A proline in a loop of the target, a peptide deformylase from Mycoplasmatota, lay among several side chains of a 91-residue minibinder.

Target sequence: MTFQPTKTWLVFDDNALINKPTEAVNFPIDEQIETCIKKMIAYVDASYDGKAQEYDIIPGIGIAANQIGYWKQLFYIHLNDLNKEKKCLLINPKIIDQSENKAFLESGEGCLSVKKQHKGYVIRSEWITIKGYDWFEKKEITIKATGLFGMCLQHEFDHLQGRFFYQRINPLNPWFKKPEWKVINPTLKTSNG

Starting binder sequence: MSIKIRAAGEKLVRLVERRLARKPAQQLSDFLKMFRTWLANDESAATIREFLDDLQLSPEVLAQAAEEFPADREIIEGIAEFRQAVDEALQ

Co-folded model of the target and the binder:
Amino acid sequence: MTFQPTKTWLVFDDNALINKPTEAVNFPIDEQIETCIKKMIAYVDASYDGKAQEYDIIPGIGIAANQIGYWKQLFYIHLNDLNKEKKCLLINPKIIDQSENKAFLESGEGCLSVKKQHKGYVIRSEWITIKGYDWFEKKEITIKATGLFGMCLQHEFDHLQGRFFYQRINPLNPWFKKPEWKVINPTLKTSNG
Amino acid sequence: MSIKIRAAGEKLVRLVERRLARKPAQQLSDFLKMFRTWLANDESAATIREFLDDLQLSPEVLAQAAEEFPADREIIEGIAEFRQAVDEALQ
């Protein structure tokens, strides 16, 4: 089944269920999860291929299953990070290591499920190590990531815990930063997160 | 979450709501939503402390912030009281 992406799939942050942790996916993968996977790929790849306007969708470089109404632990990312294509669809992901030092995107972050702009630095780990079953490789993989890809992985992983990017902005000073924290400034055109 | 954490959190929600009624602030509104979500989901003290640490809301930072931002001292002290309840639950 091939899906044409639509913005009407999106669940927004005022929904009670998207604010809760999701459930693990049981193997073998069933038809419901396969449909979820196909929808996530269709949505993000339409954006990656420059067709967001054609389909009247909000462009995004990643999407978590609960953002399209599947309360399960999987997300899809497809982006270019410093001219390198990064693509993964992780099922039952788990962050197994992370840096002590922090990093943030200079531009801030946005989200398909958040209509209002939230200004401020979203403070995350400079790098993480994440594992999960990858749909494309058909096996469990381990990824160590920094930069834009690392920030996107943490963003999508947060969704699976019922968390949003603005929860990681300092409430007393949204532009708070420490000199040792890494500033990530993707010098190429940034897609929405 | 303990009864003490929940009581401190509900007090903090009311303090932040009163402050927001005087002057809107998106980052405080977002912080309030996070607290309400924690209360609704019965979030663990360990997870809450991790988030407070990530936000750089240590007892030392909160004490300095209360001096630096006297107009918001009441909510900063409310955050410190909440943090203390979380820390005590994890001892």
């Amino acid at each position: 089944m091939t899906f044409q992406p639509t913005k009407t799939w999106l669940v927004f942050d005022d929904n009670a269920l998207i604010n809760k942790p999701t459930e693990a996916v049981n193997f073998p993968i069933d038809e419901q999860i396969e449909t979820c996977i196909k929808k996530m790929i269709a949505y993000v790849d339409a954006s990656y291929d420059g067709k967001a306007q054609e389909y009247d969708i909000i462009p995004g470089i990643g999407i978590a299953a609960n953002q399209i109404g599947y309360w399960k632990q999987l997300f899809y990312i497809h982006l270019n990070d410093l001219n390198k294509e990064k693509k993964c669809l992780l099922i039952n992901p788990k962050i197994i290591d992370q840096s002590e030092n922090k990093a943030f995107l200079e531009s801030g972050e946005g989200c398909l499920s958040v209509k209002k702009q939230h200004k401020g630095y979203v403070i995350r780990s400079e790098w993480i190590t994440i594992k999960g079953y990858d749909w494309f490789e058909k096996k469990e993989i381990t990824i160590k990531a920094t930069g834009l890809f690392g920030m996107c992985l943490q963003h999508e992983f947060d969704h699976l815990q019922g968390r949003f990017f603005y929860q990681r902005i300092n409430p007393l000073n949204p532009w708070f930063k420490k000199p040792e924290w890494k500033v990530i400034n993707p010098t190429l055109k940034t897609s929405n997160g | 979450m303990s009864i003490k954490i929940r009581a401190a959190g509900e007090k903090l929600v009311r303090l932040v709501e009163r402050r927001l009624a005087r002057k809107p602030a998106q980052q405080l509104s977002d912080f309030l939503k996070m607290f309400r979500t924690w209360l609704a989901n019965d979030e663990s003290a360990a997870t809450i402390r991790e988030f407070l640490d990530d936000l750089q809301l240590s007892p030392e930072v909160l004490a300095q912030a209360a001096e630096e931002f006297p107009a918001d001292r009441e909510i900063i002290e409310g955050i410190a009281e909440f943090r203390q309840a979380v820390d005590e639950a994890l001892q």

That proline, Pro171, touched the binder's Gln27 and Phe31 in helix 2, Leu55 in helix 3 and Leu57 in the following loop. Each trial made one mutation in the baseline, the best design up to that point. Every structure and every gain, loss or tie described here was computed, not measured.

The first trial made the mutation K33L in helix 2, and predicted binding declined. Lys33 had hydrogen-bonded to the target's Asn19 and Tyr166. Leucine still lay against Tyr166 but could form neither bond, which may explain the loss.

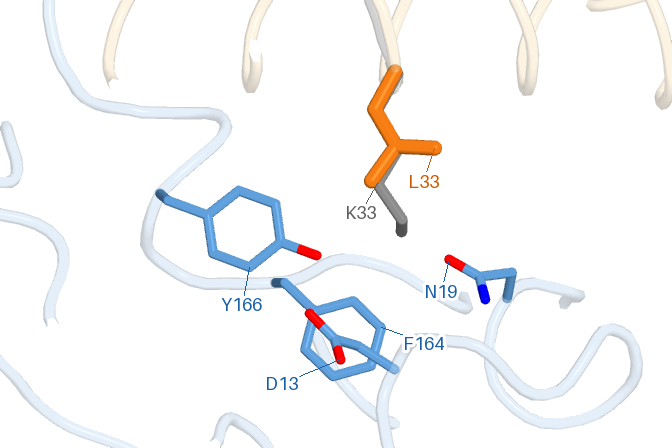
K33L is shown with the old side chain in gray, the new one in orange and the target's Asp13, Asn19, Phe164 and Tyr166 in blue. The close-ups each come from a single predicted structure, whose polar contacts are dashed; a bond that most other predictions lack is treated as absent in the text.

By prediction, D54E in helix 3 left binding about the same. Asp54 had formed salt bridges with the target's Lys102 and Arg168, and the longer glutamate kept only the one to Arg168. A negative charge near that arginine was apparently enough.

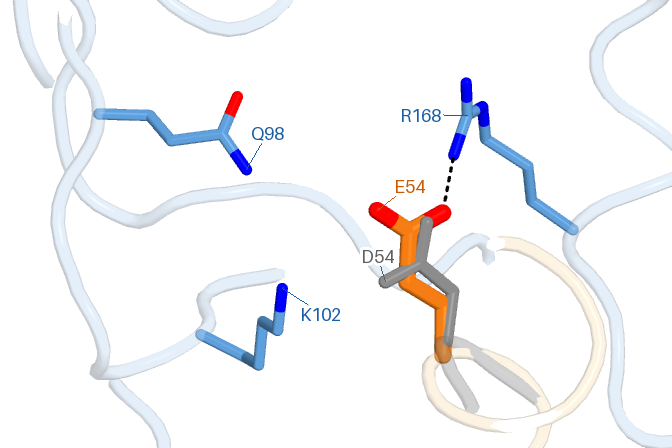
D54E is shown with the target's Gln98, Lys102 and Arg168.

Taken alone, M34Q was expected to bind about as tightly as the baseline. In helix 2, methionine's contact with the target's Gln167 became a hydrogen bond. The binder also shifted, so that its Asp54 gained a salt bridge to the target's Arg163 while its Lys33 left Asn19 and Tyr166. These changes may have cancelled out.

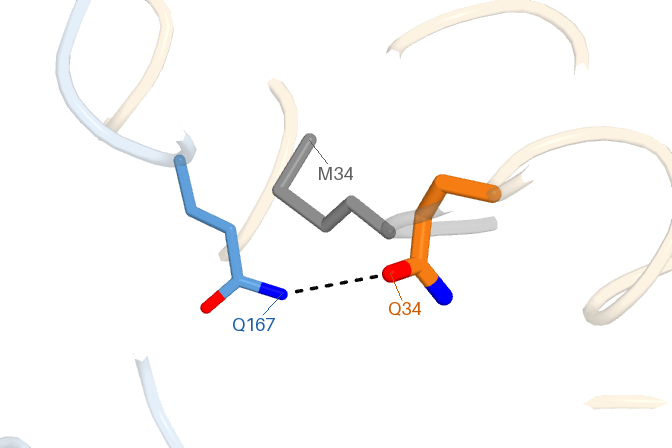
M34Q is shown beside the target's Gln167.

The mutation I76W went into helix 5, with no real change in predicted binding. Isoleucine had only grazed the target's Leu172, whereas tryptophan rested against it, as did the binder's Ala65 and Phe69. Extra contact did not by itself make a better design.

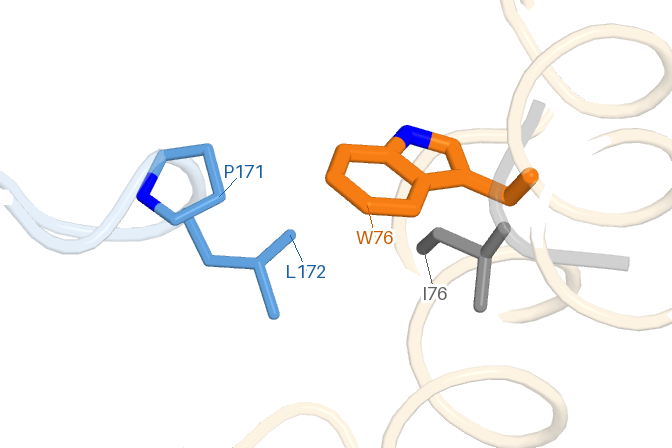
I76W is shown with the target's Pro171 and Leu172.

In the model, Q26K in helix 2 made binding far weaker. Like glutamine, lysine lay against the target's His118, and it added a hydrogen bond to the backbone of Gln117. The contacts did not explain the drop, although a positive charge near the target's Lys116 could have been unfavorable.

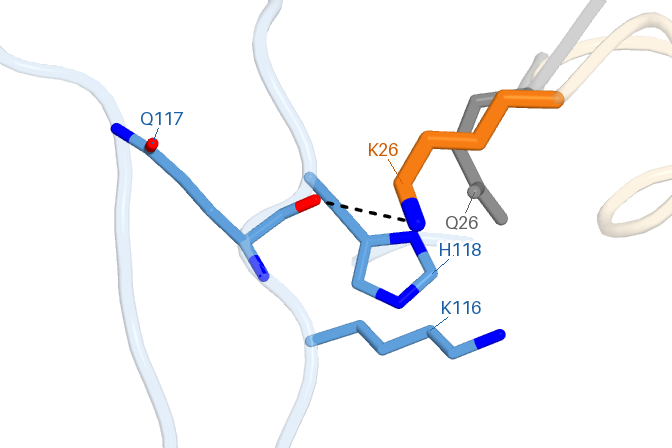
Q26K is shown with the target's Lys116, Gln117 and His118.

The D30K variant was predicted to bind far less tightly than the baseline. Asp30, in helix 2, had hydrogen-bonded to the target's His118 and touched Tyr166. Lysine touched both without that bond, and the binder's Lys33 lost its hydrogen bond to Tyr166. A long, positive side chain seemed a poor fit here.

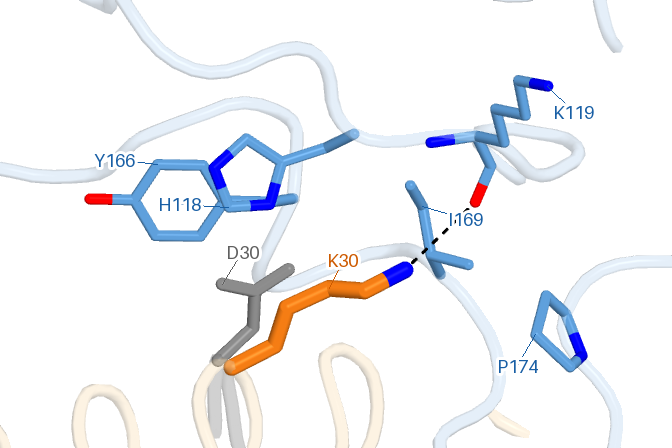
D30K is shown with target residues including His118 and Tyr166.

The next trial put L57W into the loop after helix 3, and computed binding fell steeply. Leu57 had nestled against the target's Pro171 and Leu172. With tryptophan, the binder could not be placed reliably, so crowding by the large ring was only a possible cause.

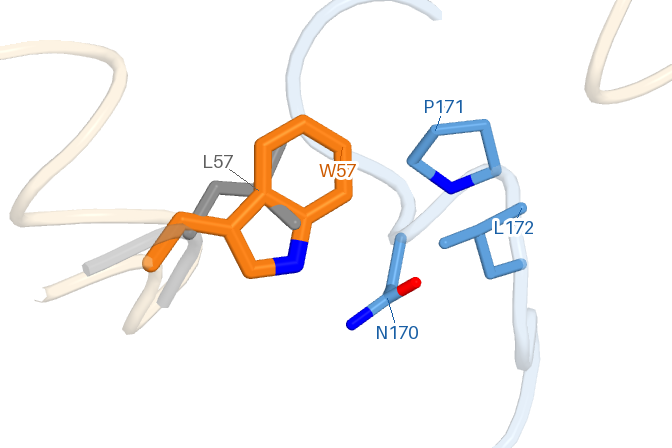
L57W is shown with the target's Asn170, Pro171 and Leu172.

As modelled, D30H made binding much weaker. Histidine preserved both the hydrogen bond to the target's His118 and the contact with Tyr166, and it also pressed against His118. Keeping that bond was therefore not sufficient, and the results for histidine and lysine together suggested a limit on size.

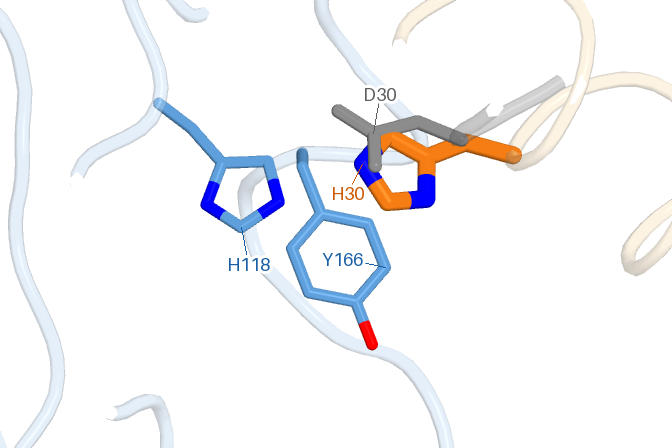
D30H is shown with the target's His118 and Tyr166.

On its own, L28V in helix 2 was expected to bind about as well as the baseline. Leucine had merely brushed the target's Pro171, and valine made no consistent contact, as suited a peripheral position. New polar links from the binder's Gln27 and Lys33 brought no evident benefit.

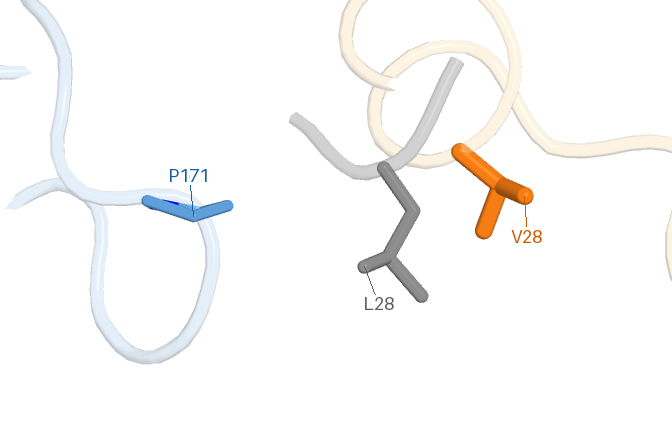
L28V is shown with the target's Pro171.

The mutation L55S was made at the end of helix 3, and the predicted outcome was a decline. Leu55 had lain against the target's Arg168, Ile169 and Pro171, with its backbone hydrogen-bonded to Asn170. Serine instead bonded to the backbone of Gln167. Neither this nor rearranged contacts elsewhere seemed to repay the lost nonpolar surface.

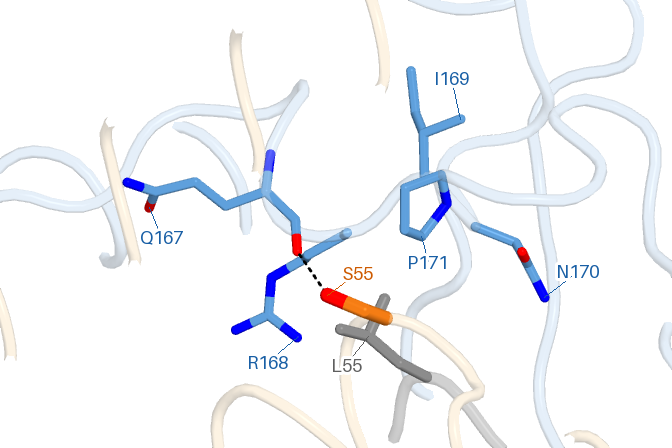
L55S is shown with the target's stretch from Gln167 to Pro171.

By prediction, T47Y in helix 3 made binding weaker. Threonine had scarcely reached the target's Arg163, while tyrosine leaned on it and formed a hydrogen bond. Despite this and other gains, the binder's Lys33 and Asn41 lost their bonds to the target's Asn19, so the larger ring may have disturbed the fit elsewhere.

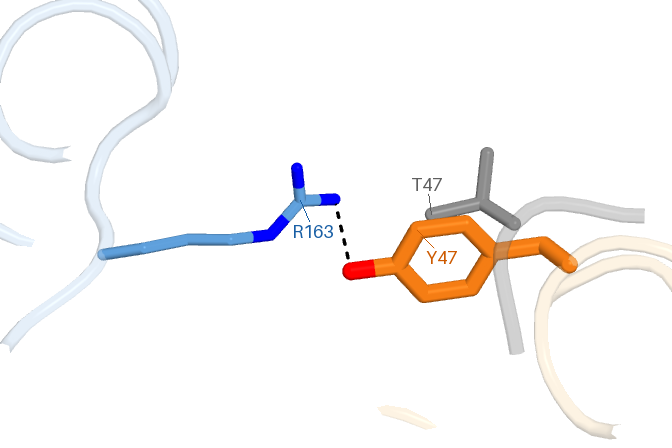
T47Y is shown beside the target's Arg163.

Taken alone, L57N was computed to bind far less tightly than the baseline. Polar asparagine replaced the leucine that had met the target's Pro171 and Leu172, and again no dependable placement emerged. Together with the tryptophan result, this suggested that both leucine's size and its nonpolar character mattered.

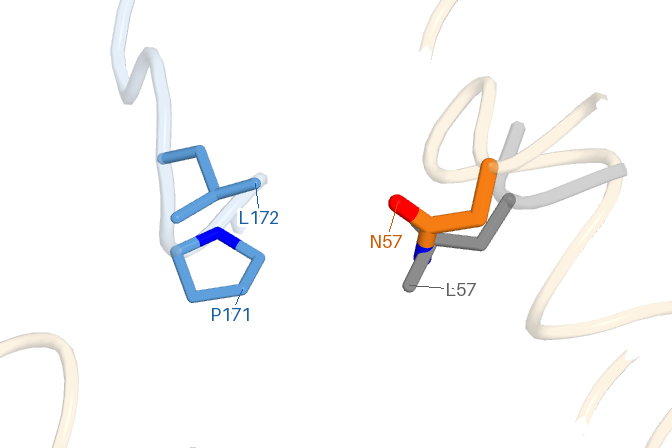
L57N is shown with the target's Pro171 and Leu172.

Another trial introduced L55G, and predicted binding dropped sharply. Glycine held none of leucine's contacts with the target's Arg168 through Pro171, and the binder also lost its bonds to Asn19. Glycine fared worse than serine, perhaps because it offered no substitute contact and can loosen a helix.

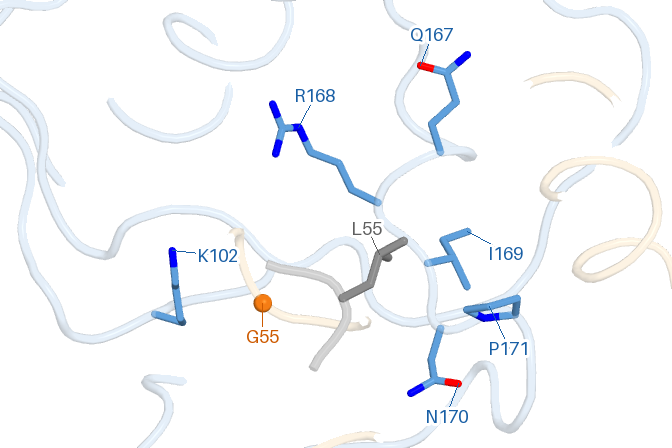
L55G is shown with the target's Lys102 and Gln167 through Pro171.

In the model, D30V made binding stronger, and it was carried forward as the new baseline. Valine gave up the hydrogen bond to the target's His118 but stayed against Tyr166. The binder shifted, bringing its Gln27, Asp54 and Leu55 to the target's Ile169, Arg163 and Gln167, respectively. A compact nonpolar group plausibly suited the tyrosine ring better than aspartate, lysine or histidine did. The binder's Lys33 lost its contacts, as with M34Q, so they appeared dispensable once the pose moved.

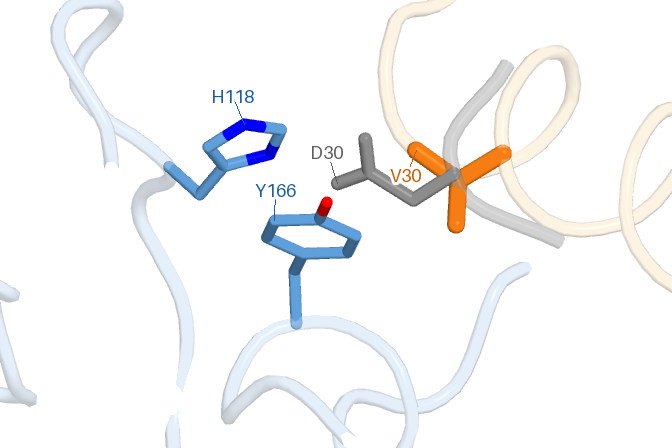
D30V is shown with the target's His118 and Tyr166.

Added to that baseline, A65F was predicted to tighten binding, and it too was kept. Ala65, in helix 4, had only skimmed the target's Leu172. Phenylalanine spread across Asn170, Leu172, Asn173 and Phe176, and the backbone of the binder's Leu55 regained its hydrogen bond to Asn170. The ring probably filled space that alanine had left open.

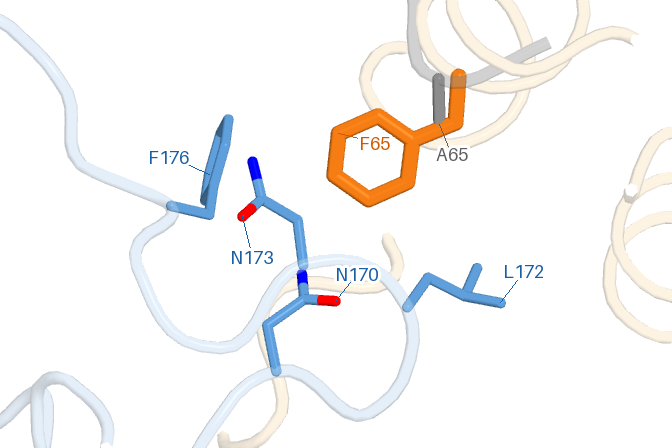
A65F is shown with the target's Asn170, Leu172, Asn173 and Phe176.

The mutation Q27F was then made in helix 2, and the computed outcome was a large decline. In the baseline, Gln27 hydrogen-bonded to the target's His118 and the backbone of Tyr166 while touching Ile169, Pro171 and Pro174. Phenylalanine kept that packing and reached Lys119, but it could supply neither bond, the likely reason for the loss.

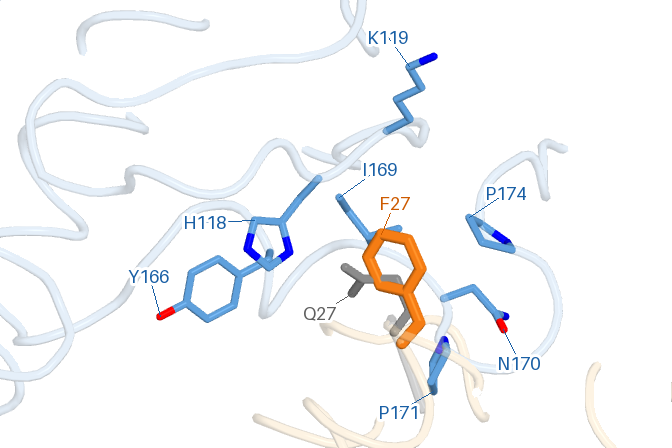
Q27F is shown with target residues including His118, Lys119, Tyr166, Ile169, Pro171 and Pro174.

The best design overall combined D30V and A65F, and its predicted binding ranked far above the start, with a confidently modelled interface.

Final binder sequence: MSIKIRAAGEKLVRLVERRLARKPAQQLSVFLKMFRTWLANDESAATIREFLDDLQLSPEVLAQFAEEFPADREIIEGIAEFRQAVDEALQ

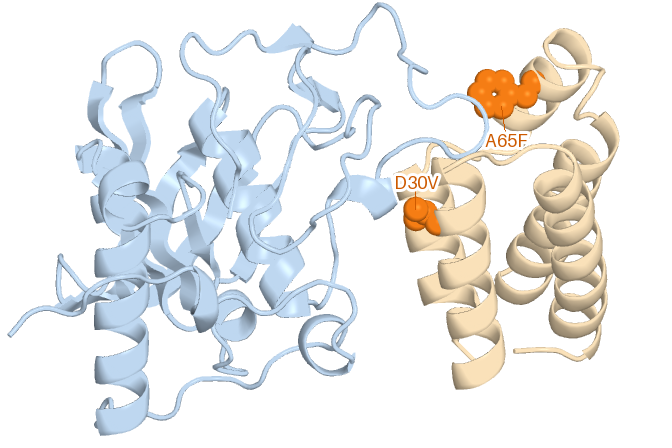
The whole final complex is shown with the target in pale blue, the binder in pale orange and the D30V and A65F side chains as orange spheres.

For this target, the predictions favored a close nonpolar fit around its loop from Asn170 to Phe176. On the binder, that meant leucines at positions 55 and 57 and phenylalanine at 65, with Phe31 beside the target's Pro171 and the helix 5 isoleucines beside its Leu172. They also favored a compact nonpolar residue at binder position 30, glutamines at 26 and 27 to hydrogen-bond around the target's His118, and an acidic residue at 54 facing its Arg168. Binder positions 28, 34 and 76 tolerated the substitutions tried. The changes to avoid were lysine at 26, lysine or histidine at 30, an aromatic ring at 27 or 47, leucine at 33 in the starting pose, a small residue at 55, and a bulky or polar one at 57.